# Tuning a minibinder against a ProQ/FinO domain protein

The starting design was an 81-residue helical minibinder, set against a ProQ/FinO domain-containing protein from Burkholderiaceae.

Target sequence: MQKGVVFEQLAKQAKAAPPAKTRRASPKVSARPAKPVKPFDPVLQAIAKLQKRFPPTFPKNPAPKVPLKIGIFEDLVQHAQELGLTEPALRDAIRTWCRGTCYWACLVEGAPRVDLAGQEAGHVAQADAKRAQGLQAQRVARALSRPETASKPS

Starting binder: ERYDPEYMRPYMELYAAEYAKAPSDDAKDIFEQQLGYALDGYMDEGELSAEAFRRNYALVMREFEGYYREALRAYRRATGQ

This is the structural model for those sequences.
Amino acid sequence: MQKGVVFEQLAKQAKAAPPAKTRRASPKVSARPAKPVKPFDPVLQAIAKLQKRFPPTFPKNPAPKVPLKIGIFEDLVQHAQELGLTEPALRDAIRTWCRGTCYWACLVEGAPRVDLAGQEAGHVAQADAKRAQGLQAQRVARALSRPETASKPS
Amino acid sequence: ERYDPEYMRPYMELYAAEYAKAPSDDAKDIFEQQLGYALDGYMDEGELSAEAFRRNYALVMREFEGYYREALRAYRRATGQ
Repeated sequence: MQKGVVFEQLAKQAKAAPPAKTRRASPKVSARPAKPVKPFDPVLQAIAKLQKRFPPTFPKNPAPKVPLKIGIFEDLVQHAQELGLTEPALRDAIRTWCRGTCYWACLVEGAPRVDLAGQEAGHVAQADAKRAQGLQAQRVARALSRPETASKPS
Repeated sequence: ERYDPEYMRPYMELYAAEYAKAPSDDAKDIFEQQLGYALDGYMDEGELSAEAFRRNYALVMREFEGYYREALRAYRRATGQ
């Protein structure tokens, strides 16, 4: 299905492919940290700017994430100069925000979507909720199939 | 369900060291936020359920305090304070 409201929008904006081609995570195979850590990762700093400027839209932990308005990236681009962020940096921030279990868990059918003013701007359609469930399942399946560290020797 | 402490340790250590150099309410907020994203990455690898996230987030924040005190002690020793 080439449509899925929020995920189709992300695909259109971000060149489709899962971010970074999602080599997700070489898995729990190793005890290594998930990735090299940086004290001030630019993507995380961009997200912090969004959370400071639009608190209801991008809640801080431990508050649960909320479904975002369809088209919210276009709204954010209008604030790029104010935020001191380039459009690619905003795109990376939104892509990172919208991937992963914490965001997908909030995409429940009928849940209100939130715009940059913190107001309701649509609702999560059943198709979006199902797509979010599918993405969660896909990620779990990839994690389970990835432990072929040893493909089984003897 | 509990996060793997070895997964979070490099995040905790690095962020605590940076926070110890220049403590402020803003810095604390930023590093707590970044620890939340690291824990979210742990969940993305299928190690922790979404339902367990909030409980583990509180645990991470409590453990971070210990890392900070250790980092502050080390920073003061290294700088002669």

All structures and binding changes here were computed by prediction, and none was measured.

The binder's first helix laid Y11, L14, Y15 and E18 along the target's V37 to P39 loop. Its second helix set Y37 against target L44, I47 and W97, and paired D44 with target R99 and R139. From the third, F53 and Y57 reached a patch formed by target N61, P62 and C102. Each step was made on the best design so far, the current lead, and judged against it.

## Step 1: Y15W

Y15W rendered the binder less sticky toward the target in the prediction. On helix 1, the tyrosine had rested on target P39. The larger tryptophan may have fitted poorly there, but this variant could not be placed reliably, so the cause stayed uncertain. The starting design remained the lead.

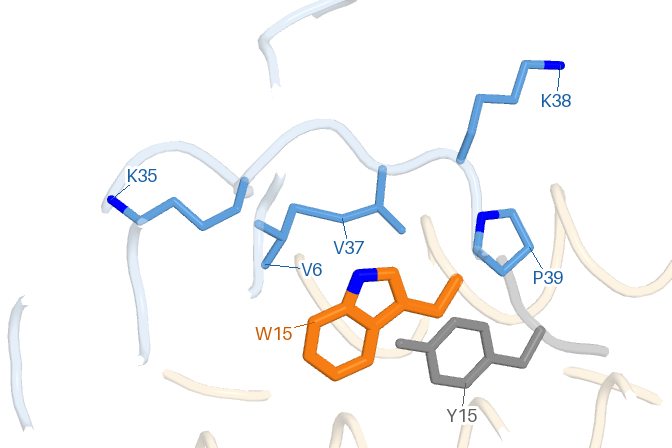
Y15W near target V37, K38 and P39, with the old side chain gray, the new one orange and target residues blue. These views use one predicted model apiece and draw its polar contacts as dashes; the text goes by what most predictions agree on, which may be fewer bonds.

## Step 2: D40E

With D40E engineered in, the target found the binder a tighter predicted partner. The helix 2 aspartate had only grazed target C102. Glutamate, one carbon longer, settled against it and hydrogen-bonded to target N61, suggesting that reach mattered. The binder also shifted, gaining a salt bridge from its E47 to target R32. This became the current lead.

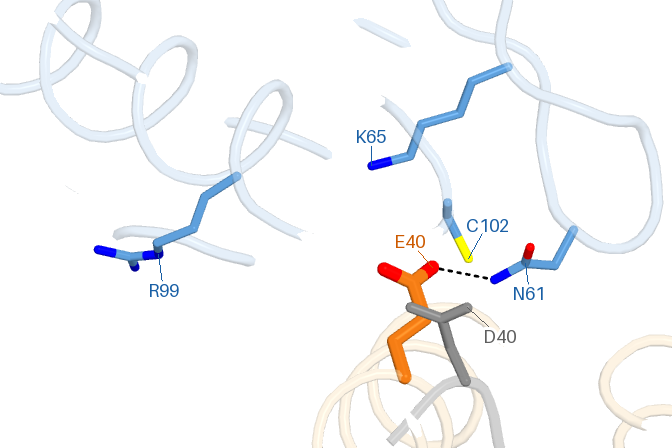
D40E with target N61, K65, R99 and C102.

## Step 3: G46Q

Introducing G46Q decreased the binder's predicted affinity. At the end of helix 2, glycine had brushed target R146, and glutamine added only a faint touch on target A31. The binder moved, gaining a contact through A50 but losing others through M43, E47 and R54, apparently a poor trade. Glycine stayed.

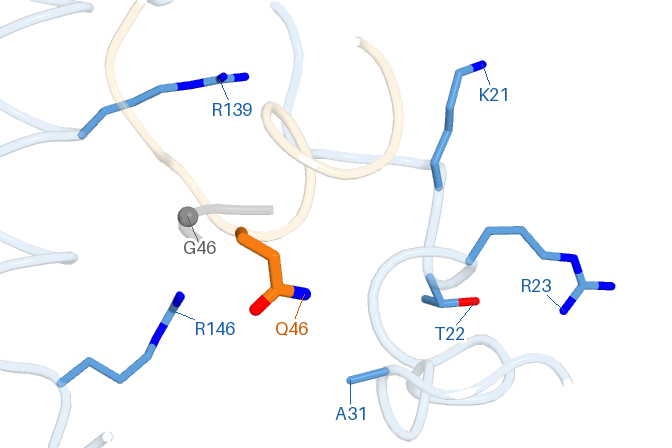
G46Q with target A31, R139 and R146.

## Step 4: D44S

D44S made the modelled binder less sticky. On helix 2, aspartate had hydrogen-bonded to target T101, including its backbone. Serine still bonded to T101 and made a backbone hydrogen bond with target R139, but binder E45 and E47 lost their links to target R146. The shorter, uncharged side chain may have held this end less well, and it was dropped.

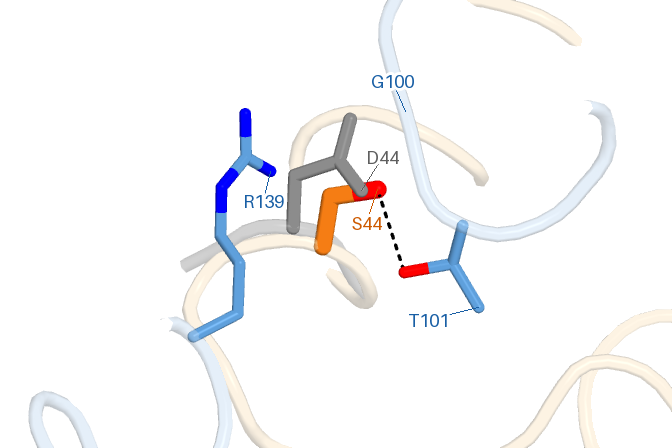
D44S near target G100, T101 and R139, with the old binder overlaid on the new pose.

## Step 5: L14Y

Once L14Y was built in, the target had a looser predicted partner. Leucine on helix 1 had spanned target V37, K38 and P39, whereas tyrosine met only P39. A flat ring probably followed this loop less closely than a branched side chain, and distant links to target R146 also went. The lead kept leucine.

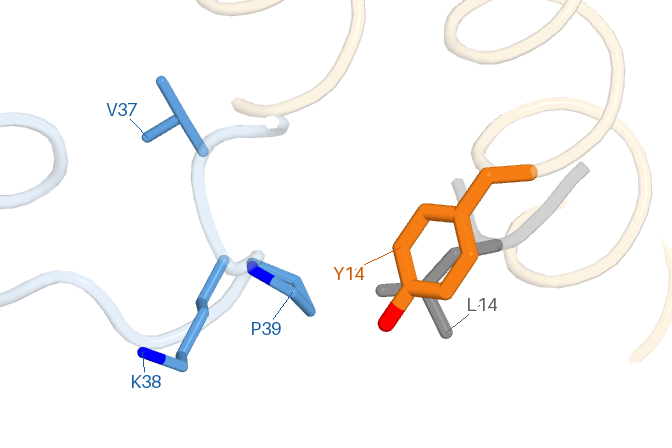
L14Y beside target V37, K38 and P39.

## Step 6: Y11M/E18R

Introducing Y11M/E18R lowered the computed affinity. On helix 1, Y11 had leaned on target V37, and E18 had skimmed target P39 and F40. Neither replacement held a lasting contact. The lost ring or the reversed charge could have been responsible, but their effects could not be separated. Both were set aside.

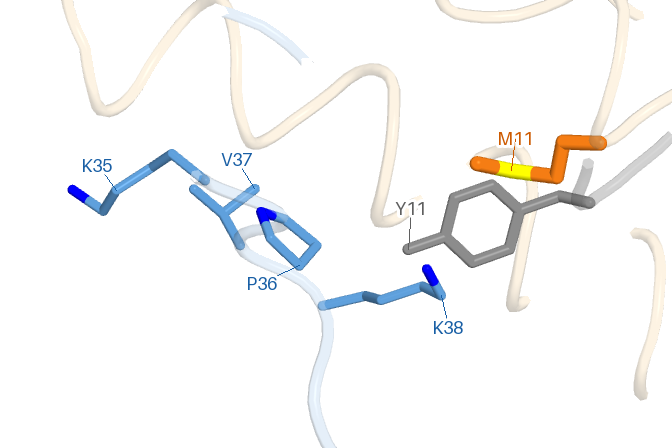
Y11M with target K35, P36, V37 and K38.

## Step 7: Q33L

Q33L rendered the binder far stickier in the prediction. On helix 2, both side chains lay against target L44, I47 and A48. That patch is hydrophobic, so leucine likely covered it without the cost of burying a polar amide. As the binder shifted, its Y37 hydrogen-bonded to target K65 and its E40 to the backbone of target T101 and C102, although E47 lost its salt bridges. Q33L joined D40E in the current lead.

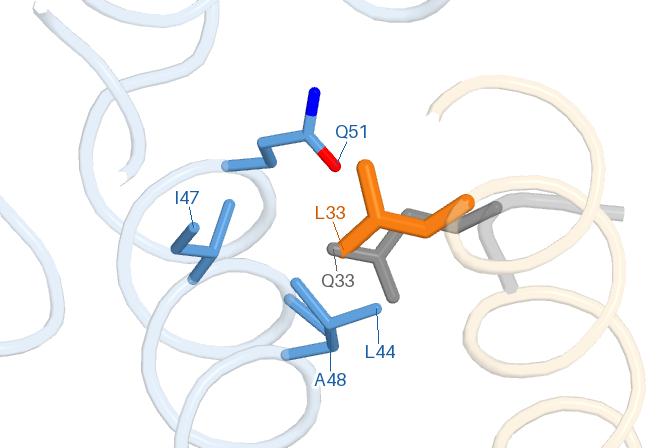
Q33L with target L44, I47, A48 and Q51.

## Step 8: E40I

With E40I in place, the binder was predicted to be a far looser partner. Glutamate had nestled against target G100 and C102 and bonded to the backbone of T101 and C102. Isoleucine, whose side chain cannot hydrogen-bond, found no stable contact, and binder D44 lost its bond to target T101. This site seemed to need a polar tip, and glutamate stayed.

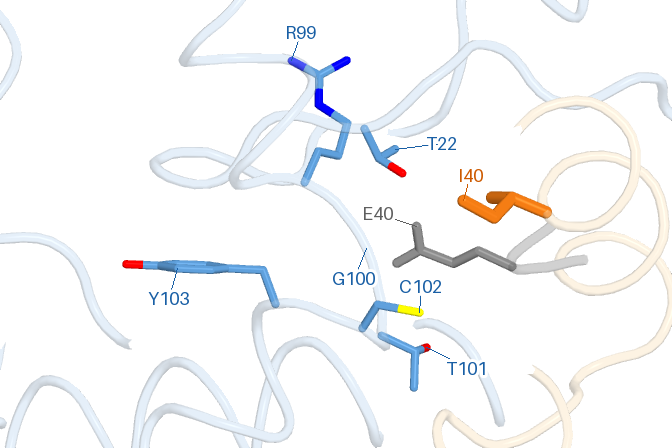
E40I with target R99, G100, T101 and C102.

## Step 9: P10E/E40Q

Introducing P10E/E40Q decreased the expected affinity. Glutamine still bonded to the target backbone, now at R99 and C102. On helix 1, E10 lost proline's light touch on target V37, and binder Y11 and L14 gave up loop contacts. Either that disturbance or the missing charge at binder position 40 might explain the result. Neither swap was kept.

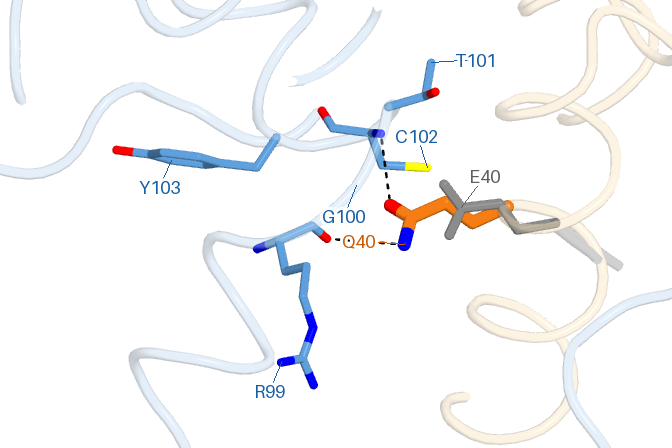
E40Q near target R99, G100 and C102, with the old binder overlaid on the new pose.

## Step 10: I30R

I30R left the modelled binder far less sticky. The helix 2 isoleucine had pressed against target Q45, while arginine found no consistent partner. Binder Y11 and L14 also lost contacts along the target loop, so a long, charged side chain may have upset the seating of both helices. Isoleucine stayed.

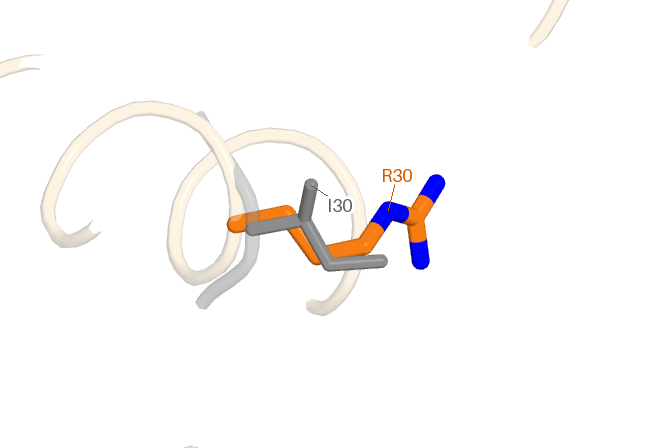
I30R, with the old binder overlaid on the new pose and no target residue near enough to draw.

## Step 11: F53Y

With F53Y engineered in, the target found an essentially unchanged partner in the prediction. The helix 3 phenylalanine had rested on target N61 and C102. Tyrosine kept the C102 contact and hydrogen-bonded to N61. Gains and losses elsewhere may have balanced out, and the lead kept phenylalanine.

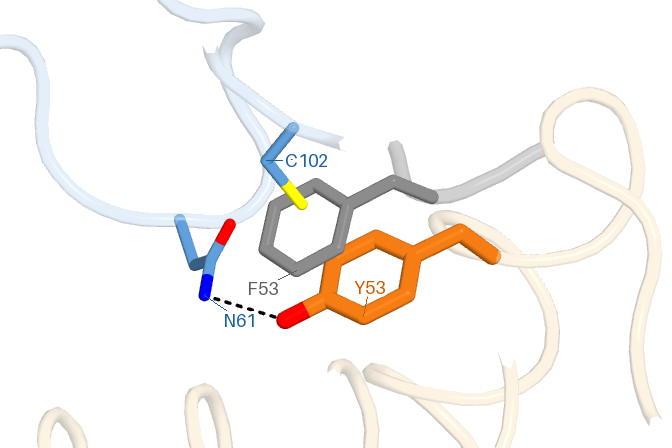
F53Y beside target N61 and C102.

## Step 12: L33P

Introducing L33P sharply decreased predicted affinity. Leucine had covered target L44, I47 and A48, but proline merely grazed A48 and Q51. Proline also lacks the backbone hydrogen a helix uses, so it may have strained helix 2 while uncovering the hydrophobic patch. Leucine was retained.

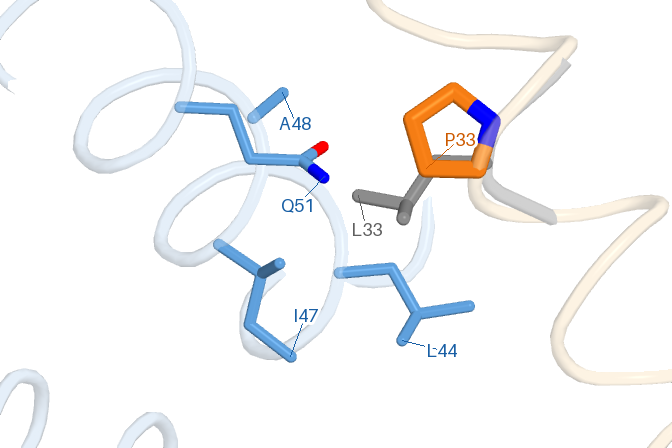
L33P with target L44, I47, A48 and Q51.

## Step 13: Y57S

Y57S was predicted to make the binder less sticky. On helix 3, tyrosine had lain across target N61 and P62, whereas serine reached only P62. New contacts through binder Q34 and R54 apparently did not make up for the ring's broad surface. The lead was unchanged.

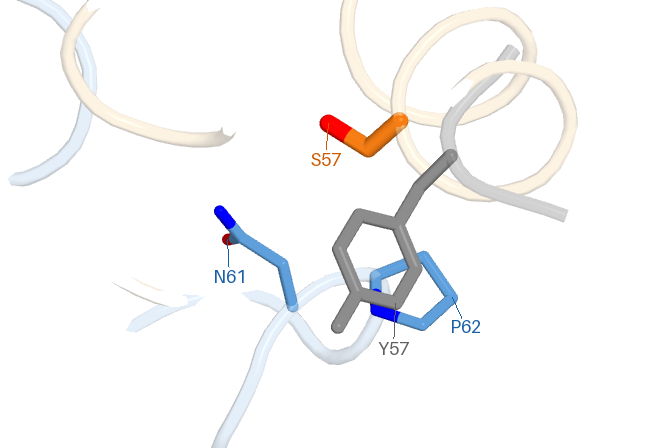
Y57S beside target N61 and P62.

## Step 14: E47G

Building in E47G gave the target a tighter predicted partner. In the binder loop after helix 2, glutamate had by now only brushed target K28. Glycine sat lightly by target R139, V140 and A143, and binder F31 gained a contact with target F40. A more flexible turn may have helped, though such faint contacts did not settle the reason. E47G entered the current lead.

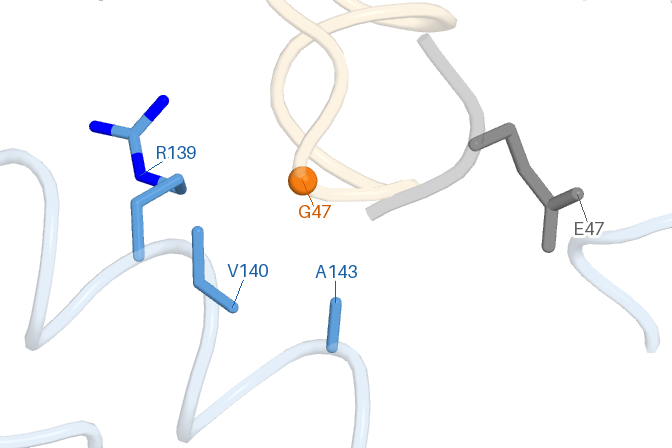
E47G near target R139, V140 and A143, with the old binder overlaid on the new pose.

## Step 15: D4T/A50Q

Introducing D4T/A50Q reduced the computed affinity. Binder position 4, in the opening loop, had no lasting target contact before or after. On helix 3, alanine had skimmed target T101, C102 and A105, while glutamine hydrogen-bonded to target Q136 with the binder in a different pose. This step alone could not apportion the loss, and both swaps were dropped.

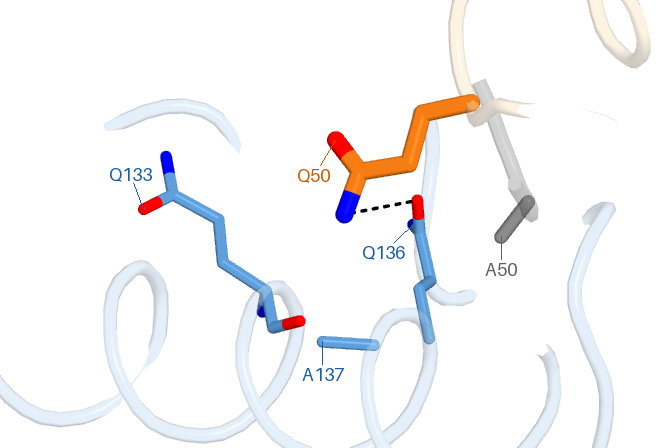
A50Q near target Q133, Q136 and A137, with the old binder overlaid on the new pose.

## Step 16: D4T

D4T alone rendered the binder less sticky in the prediction. Neither side chain engaged the target steadily, yet the pose again differed, a result the contacts did not explain. D4T could therefore have contributed to the previous loss, leaving the effect of A50Q unresolved. Aspartate stayed.

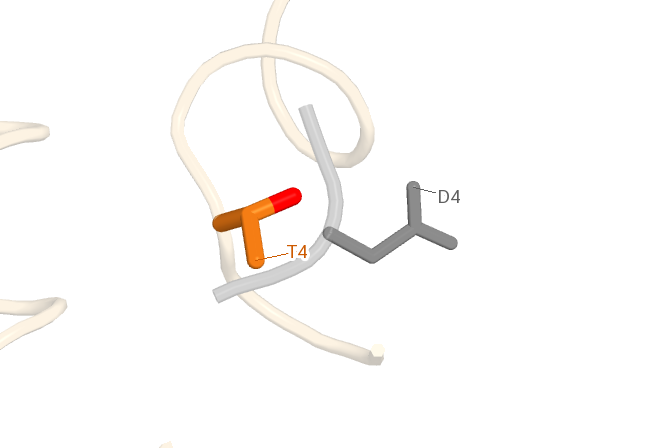
D4T, with the old binder overlaid on the new pose and no target residue near enough to draw.

## Step 17: Y57F

With Y57F in place, the binder was predicted to be about as tight a partner as before. Phenylalanine covered target N61 and P62 just as tyrosine had. Together with Y57S, this suggested that the ring mattered more than the hydroxyl. The lead kept tyrosine.

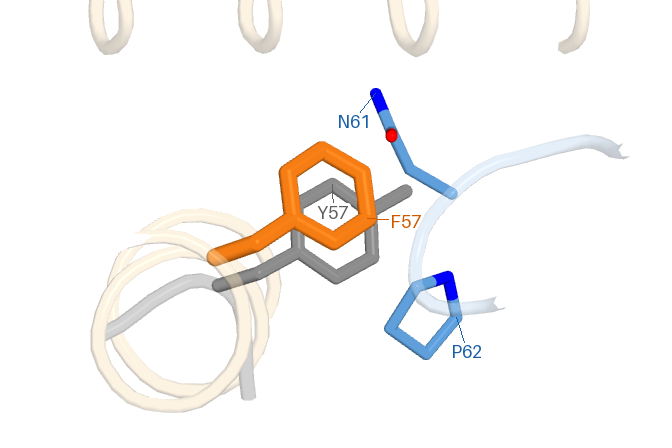
Y57F beside target N61 and P62.

## Step 18: F31L/G36S

Introducing F31L/G36S increased predicted affinity. On helix 2, F31 had contacted target F40, and leucine met both P39 and F40. Serine turned glycine's slight touch on target N61 into a hydrogen bond. Binder helix 1 also moved its packing from target V37 and K38 toward P36. Closer fit and the new bond were both plausible contributors, but neither swap was tested alone. Both were kept.

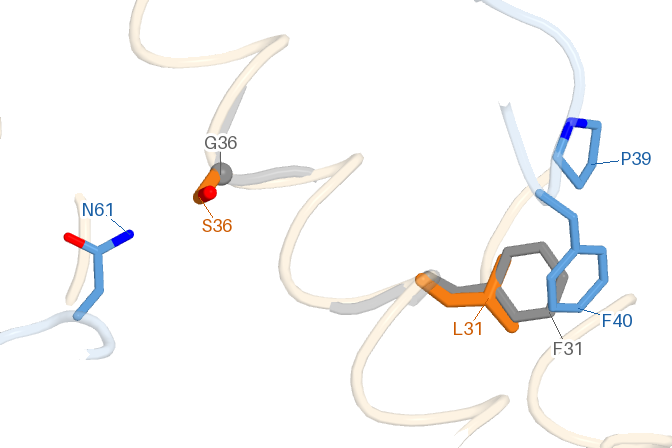
F31L/G36S near target P39, F40 and N61, with the old binder overlaid on the new pose.

## What this target wants from a binder

The best design carried F31L/Q33L/G36S/D40E/E47G. It had a confidently modelled interface and was predicted to bind far better than the start.

Final binder: ERYDPEYMRPYMELYAAEYAKAPSDDAKDILELQLSYALEGYMDEGGLSAEAFRRNYALVMREFEGYYREALRAYRRATGQ

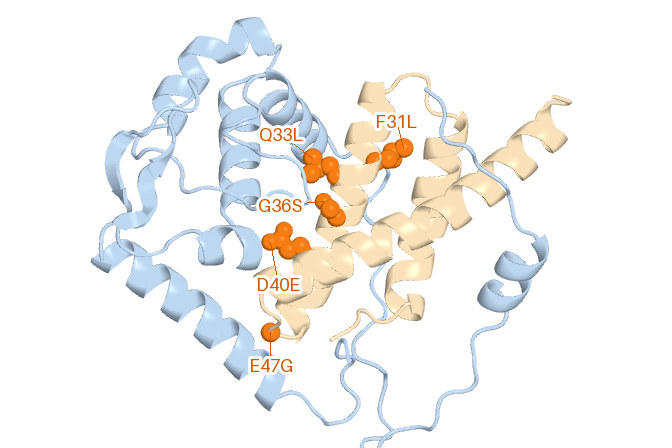
The final complex, with the target pale blue, the binder pale orange and side chains that differ from the start as orange spheres.

The predictions favored a second helix that matched two kinds of surface. At one end it needed hydrophobic side chains: L33 on target L44, I47 and A48, and I30 on target F40 and Q45. Further along it needed hydrogen bonding, with E40 reaching the backbone of target C102 and D44 engaging target T101 and R139. Binder L31 and S36 were favored as a pair, and glycine was preferred at binder positions 46 and 47.

On the flanks, the predictions favored binder L14 and Y15 along the target's P36 to P39 loop. Aromatic rings at binder positions 53 and 57 suited the surface around target N61, with phenylalanine or tyrosine serving about equally.

The binder changes to avoid most, by these predictions, were proline at 33, arginine at 30 and isoleucine at 40. Bulkier residues at 14, 15 or 46, serine at 44 or 57, and threonine at 4 were also disfavored.